# Fitting a helical minibinder to an Rrf2 family protein

A phenylalanine on a target helix marks this site, among aliphatic side chains and near a loop of mixed polar and nonpolar residues. The target is an Rrf2 family protein from Mesorhizobium, possibly one domain of it.

Target sequence: MKRNSRLSASLHALVHMAQVPDQPMTSEEIAGWLHTNPVVVRRMVAGLREAGILSAARGHGGGWTLARPATSISLADVATALEESFLSINTQPENPSCLVERSVNRHLDGFRLEVEQLLAAKLARVTLADIATECGEGIAAYKENRHAV

Starting binder, 68 residues: SIINEIIFDALKEILRELKRKLRIAEKLLKKLKKEGASKERIKKVKYVIKILKKHIKIIKKQMREVQQ

This is the structural model for those sequences.
Amino acid sequence: MKRNSRLSASLHALVHMAQVPDQPMTSEEIAGWLHTNPVVVRRMVAGLREAGILSAARGHGGGWTLARPATSISLADVATALEESFLSINTQPENPSCLVERSVNRHLDGFRLEVEQLLAAKLARVTLADIATECGEGIAAYKENRHAV
Amino acid sequence: SIINEIIFDALKEILRELKRKLRIAEKLLKKLKKEGASKERIKKVKYVIKILKKHIKIIKKQMREVQQ
Repeated sequence: MKRNSRLSASLHALVHMAQVPDQPMTSEEIAGWLHTNPVVVRRMVAGLREAGILSAARGHGGGWTLARPATSISLADVATALEESFLSINTQPENPSCLVERSVNRHLDGFRLEVEQLLAAKLARVTLADIATECGEGIAAYKENRHAV
Repeated sequence: SIINEIIFDALKEILRELKRKLRIAEKLLKKLKKEGASKERIKKVKYVIKILKKHIKIIKKQMREVQQ
């Protein structure tokens, strides 16, 4: 499993919800999308609920829907809600007593923060709605075929 | 995935800027050595080059991991 797999899988489920907002997803359906167990899904959903991204649907045993419009939910919002970092940079020195290595690693901490800030800023400009549109033709065809029959 | 494409493009932009800064620092080092600049000034520029090379290595690794 590669870094950002949890974030990427979660966003796939959220984009699906954005494309069919009138069909709540159960925790079991989300678990199937993520290929994971229900315990992991409950924790993920709890985090997304606390961040105001998901809400519990009323009636028929519940399920989850987006709590606000897909146009108002950025990729940065989702990453924050899941407490996911975009990069894994080791900033610990190999030799902690080496003054040069300690100084280089302090610069690495500043660099990591700058990169994380740049990534967060770029992802804050992209919404779930933007991704749903760019996934466009295949997903639009799926939506139309489901309603046409 | 679209997320990985966004992350990769951002990392590529960062890499391009780091390489630009490295080229400038390397040209400066060459110039300082020709001018007989102080050992302290040369050491400072060498340190900046070391940091930039380490940052480039880190970004390249992240770019490879995102593509997989």

All structures and binding effects here were computed, and none was tested experimentally. Each trial was built on and compared with the reference, the best design up to that point.

## Trial 1: Q62N

Q62N, in binder helix 2, was predicted to improve binding. Glutamine had only rested against target L87. Asparagine kept that contact and hydrogen-bonded to target R3 and the backbone of target S88, while binder I7 gained target F86. The shorter side chain probably placed its amide better against the loop. This became the reference.

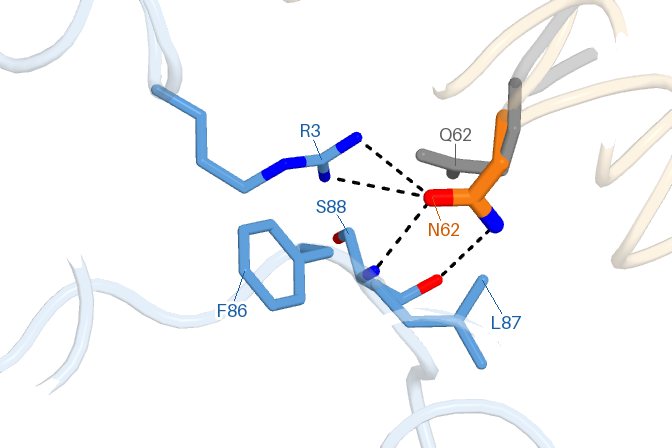
Q62N beside target R3, F86, L87 and S88, with the old side chain gray, the new one orange and target residues blue. Only one of the repeated predictions is pictured each time, with dashes for its possible hydrogen bonds; the description keeps to bonds found in a majority of the models.

## Trial 2: I3T

I3T, in helix 1, brought a predicted loss and was dropped. Threonine still touched target L7 and L11 and added F86, but its hydroxyl may have been poorly suited to these greasy neighbors. Binder N4 also lost its hydrogen bond to target N4.

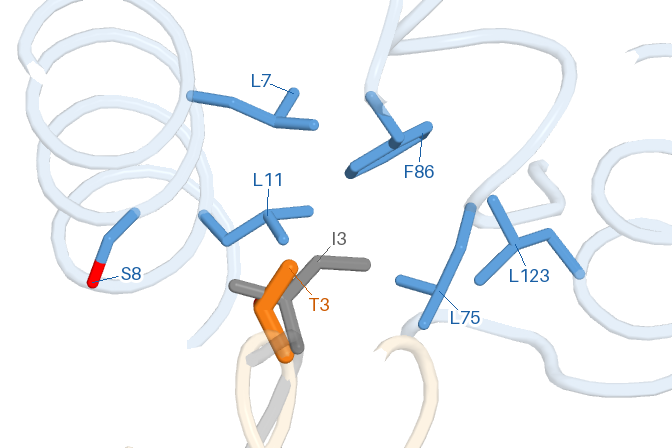
I3T with target L7, L11 and F86.

## Trial 3: I2V, K54A, H55Q

With I2V in helix 1 and K54A and H55Q in helix 2, predicted affinity was much higher. Binder V2 kept target I131, and Q55 kept target F111. A54 held target L108 but gave up V104. Elsewhere, binder E65 gained a hydrogen bond to target S88, binder Y47 traded target H107 for V100, and binder E13 lost its salt bridge to target K122.

Removing a charged lysine from a hydrophobic surface may have helped, but no change was tested alone. All three were carried forward.

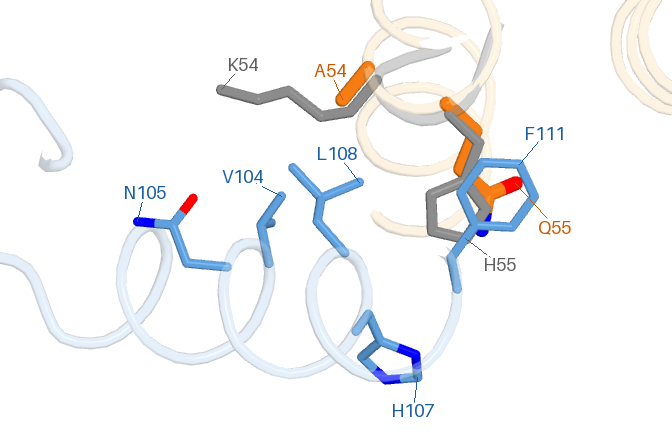
K54A and H55Q with target V104, H107, L108 and F111.

## Trial 4: Q55K, N62M, Q68W

The modelled interface deteriorated with Q55K, N62M and Q68W, so the reference stayed. Binder K55 still met target F111, and W68, at the tail, only grazed target M1. Methionine at 62 kept target L87 but lost the hydrogen bonds to S88, as did binder E65. That polar loss was a plausible cause, though not an isolated one.

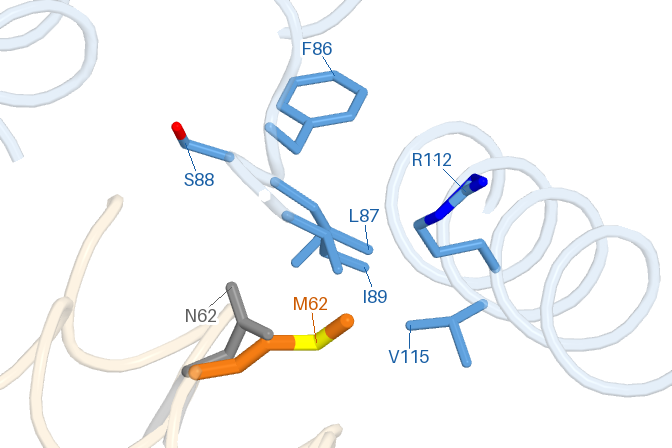
N62M with target F86, L87, S88 and I89.

## Trial 5: Y47I, N62Y, E65K

Y47I, N62Y and E65K, all in helix 2, were predicted to weaken binding and were discarded. Binder I47 kept target V100 but lost V104 and, lacking a hydroxyl, the bond to S103. Y62 lay against target L87 and I89 without bonding to S88, which K65 now barely reached. Any of these losses could have contributed.

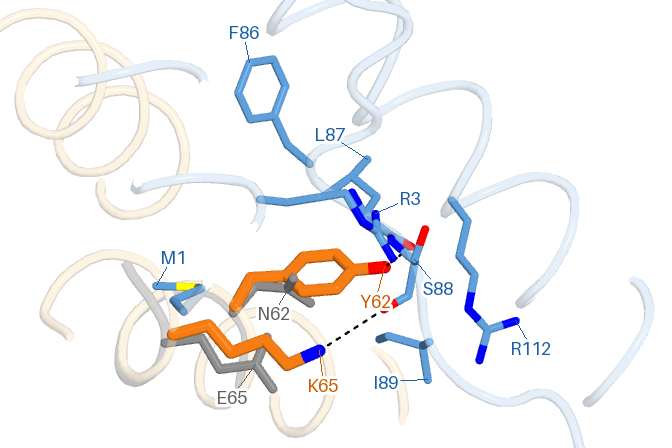
N62Y and E65K with target R3, L87, S88 and I89.

## Trial 6: N62L

N62L alone lowered predicted affinity and was not kept. Leucine moved from target L87 to I89, and neither it nor binder E65 hydrogen-bonded to target S88. Because leucine is close to asparagine in size, the result suggested that the amide mattered more than filling the space.

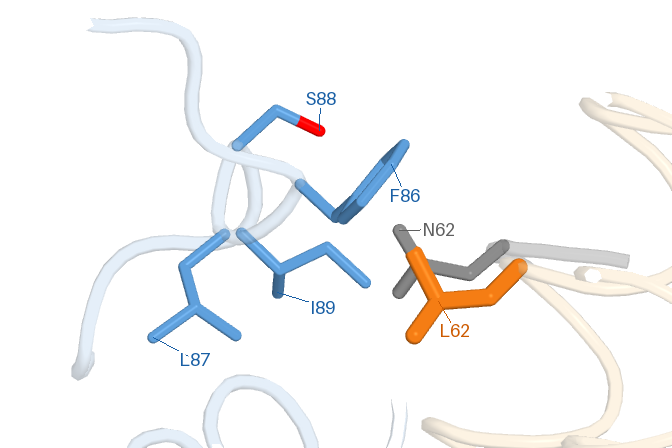
N62L with target L87, S88 and I89.

## Trial 7: I58F, K61F, E65L

Together, I58F, K61F and E65L in helix 2 gave a predicted gain. Binder I58 had touched only target L108, whereas F58 also reached L87, F111 and R112. F61 settled onto target S88 and N90, which lysine had merely brushed. L65 kept target R3 but gave up the S88 hydrogen bond.

Broader nonpolar packing probably outweighed that loss, though the credit could not be divided. The trio entered the reference.

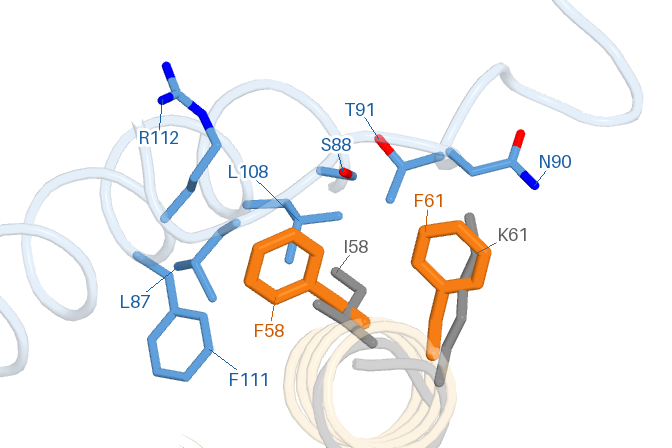
I58F and K61F with target L87, S88, N90, L108, F111 and R112.

## Trial 8: I3P

I3P left predicted binding about the same, and the reference stood. Proline kept target L7 and L11 and added L75. Unlike threonine it has no polar side-chain group, and the first turn of a helix often accommodates its ring, which may explain the tolerance.

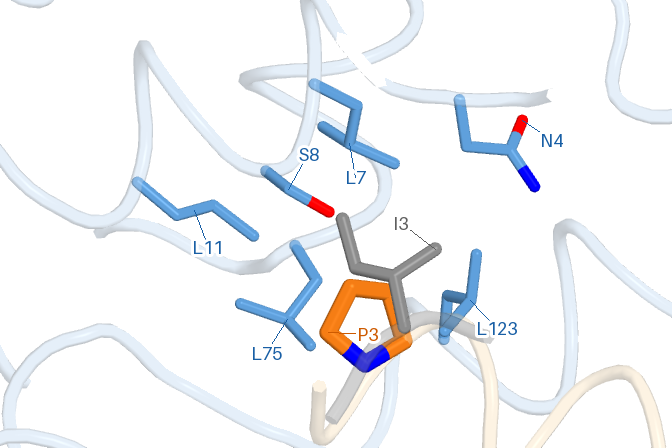
I3P with target L7, L11 and L75.

## Trial 9: A10T

A10T, in helix 1, made little difference to predicted affinity and was set aside. Alanine had touched target K122, and threonine also reached L118 and L119. Binder I14 gained target F111 while binder V2 lost target I131, so the shifts may have offset each other.

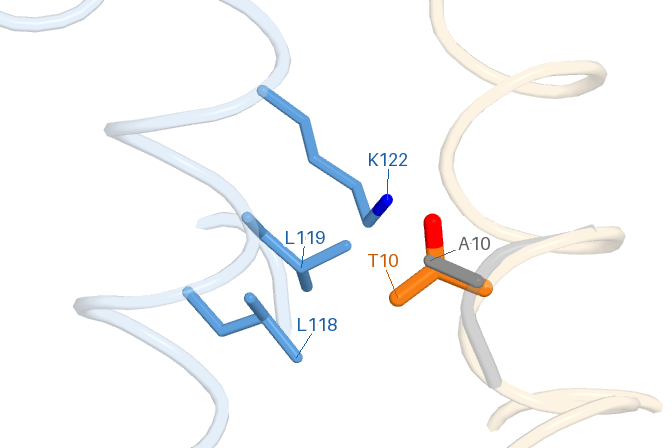
A10T with target L118, L119 and K122.

## Trial 10: I3P, A10T, V48R

Combining I3P, A10T and V48R yielded no clear predicted gain or loss. Binder P3 touched target L11 and L75 but not L7, and T10 again spanned target L118, L119 and K122. Position 48, in helix 2, had no consistent target contact with either side chain. None was adopted.

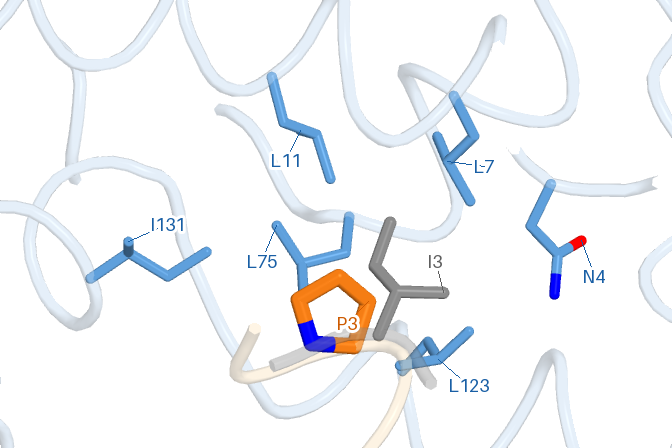
I3P with target L7, L11 and L75.

## Trial 11: F58L

Predicted affinity held steady with F58L. Leucine kept target L108, F111 and R112 but lost L87, while binder I59 gained target V115. An aromatic ring thus seemed unnecessary for covering this patch, although the reference retained it.

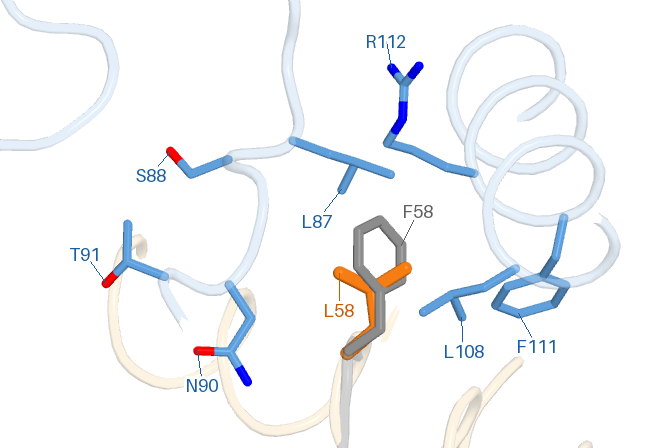
F58L with target L87, L108, F111 and R112.

## Trial 12: K50R

K50R, in helix 2, was roughly neutral for predicted binding and was not retained. Lysine had lain across target V100 and V104, while arginine touched only V100. The swap preserved the charge and a long side chain, perhaps explaining the lack of effect.

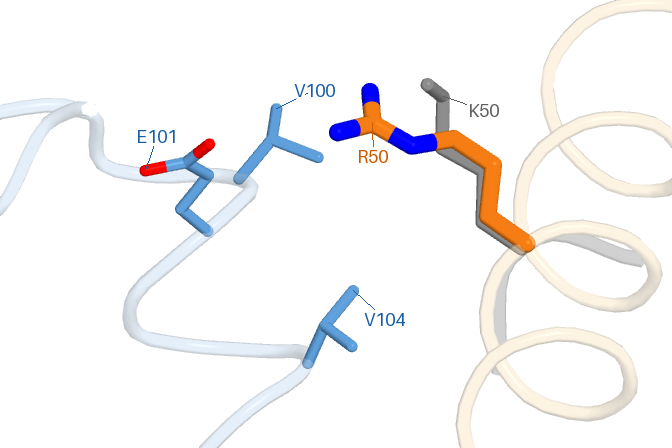
K50R with target V100, E101 and V104.

## Trial 13: K12A

After K12A, in helix 1, the modelled interface was about as good as before. Neither side chain stayed in contact with the target, so there was probably little to gain or lose. The reference kept lysine.

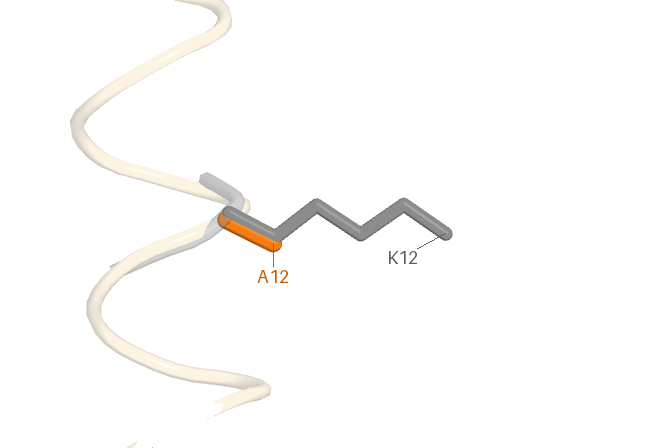
K12A, with no target residue close enough to be drawn.

## Trial 14: K44E

K44E, in helix 2, had no appreciable effect on predicted binding and was left out. The charge reversal fell at a position without lasting target contacts. Binder L65 lost target R3, at no evident cost.

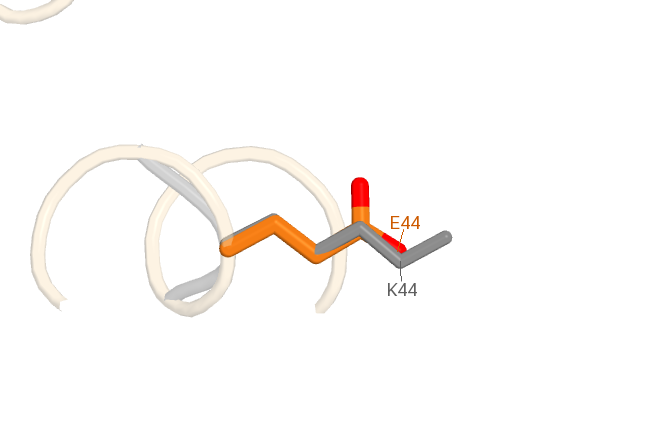
K44E, with no target residue near enough to show.

## Trial 15: I6M, N62D, V66Q

I6M, N62D and V66Q were predicted to impair binding and were rejected. In helix 1, binder M6 extended from target L123 to L75, V126 and Y142. D62 kept the backbone bond to target S88 and added one to I89, and Q66, previously a marginal valine, bonded to target S88 and the F86 backbone.

These gains did not explain the outcome. Partly burying aspartate's charge may have been costly, and binder I7 and F58 lost target L119 and L108, respectively.

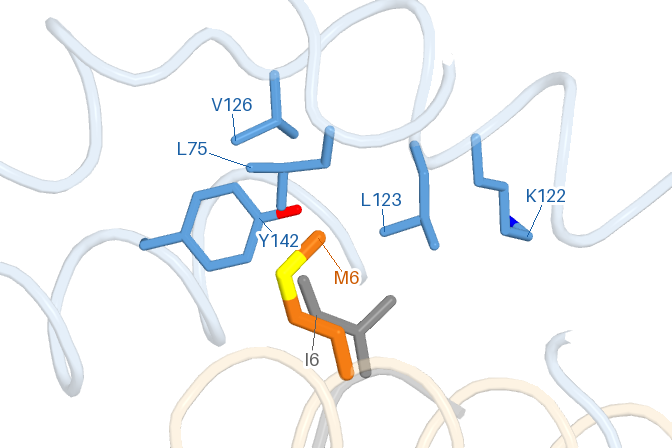
I6M with target L75, L123, V126 and Y142.

## Trial 16: L11F, I14W, L18F

L11F, I14W and L18F, along helix 1, produced a predicted loss and were not kept. Binder F11 added target V115 and L119 to L87, W14 added target L118 and L119 to V115, and F18 stayed on target F111. Despite the wider contact, three larger rings may have crowded the helix against the target.

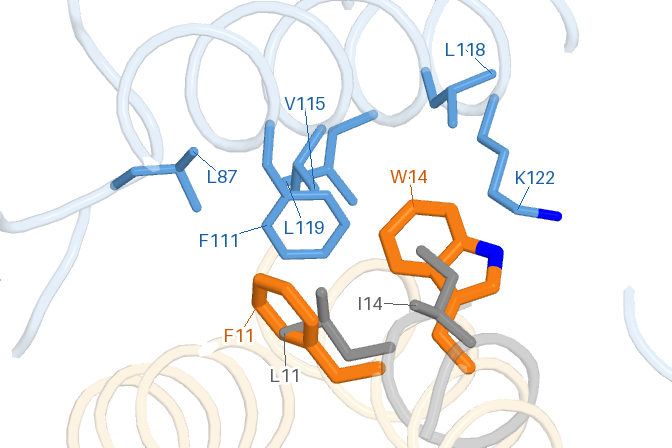
I14W and L11F with target L87, V115, L118 and L119.

## What this target wants

The best design came from trial 7 and carried I2V, K54A, H55Q, I58F, K61F, Q62N and E65L. Its predicted binding was far stronger than the starting binder's, with a confidently modelled interface.

Final sequence: SVINEIIFDALKEILRELKRKLRIAEKLLKKLKKEGASKERIKKVKYVIKILKAQIKFIKFNMRLVQQ

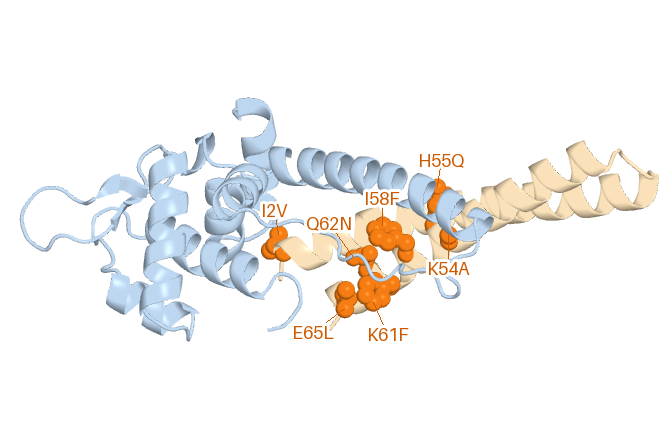
The final complex, with the target pale blue, the binder pale orange and side chains that differ from the start as orange spheres.

On helix 1, the predictions favored a nonpolar residue at binder position 3, against target L7 and L11, and aliphatic side chains at 11, 14 and 18, along target L87, V115 and F111. On helix 2, they favored phenylalanine or leucine at 58, over target L108 and F111, and asparagine at 62, bonded to the target S88 backbone. Binder V2, A54, Q55, F61 and L65 were supported only in combination, and binder Y47 kept its bond to target S103.

The predictions argued against threonine at 3, leucine at 62, and combinations that replaced N62 or made 11, 14 and 18 aromatic together. Changes at 12, 44 and 48, off the interface, offered no predicted gain, and extra contacts alone were no guarantee of one.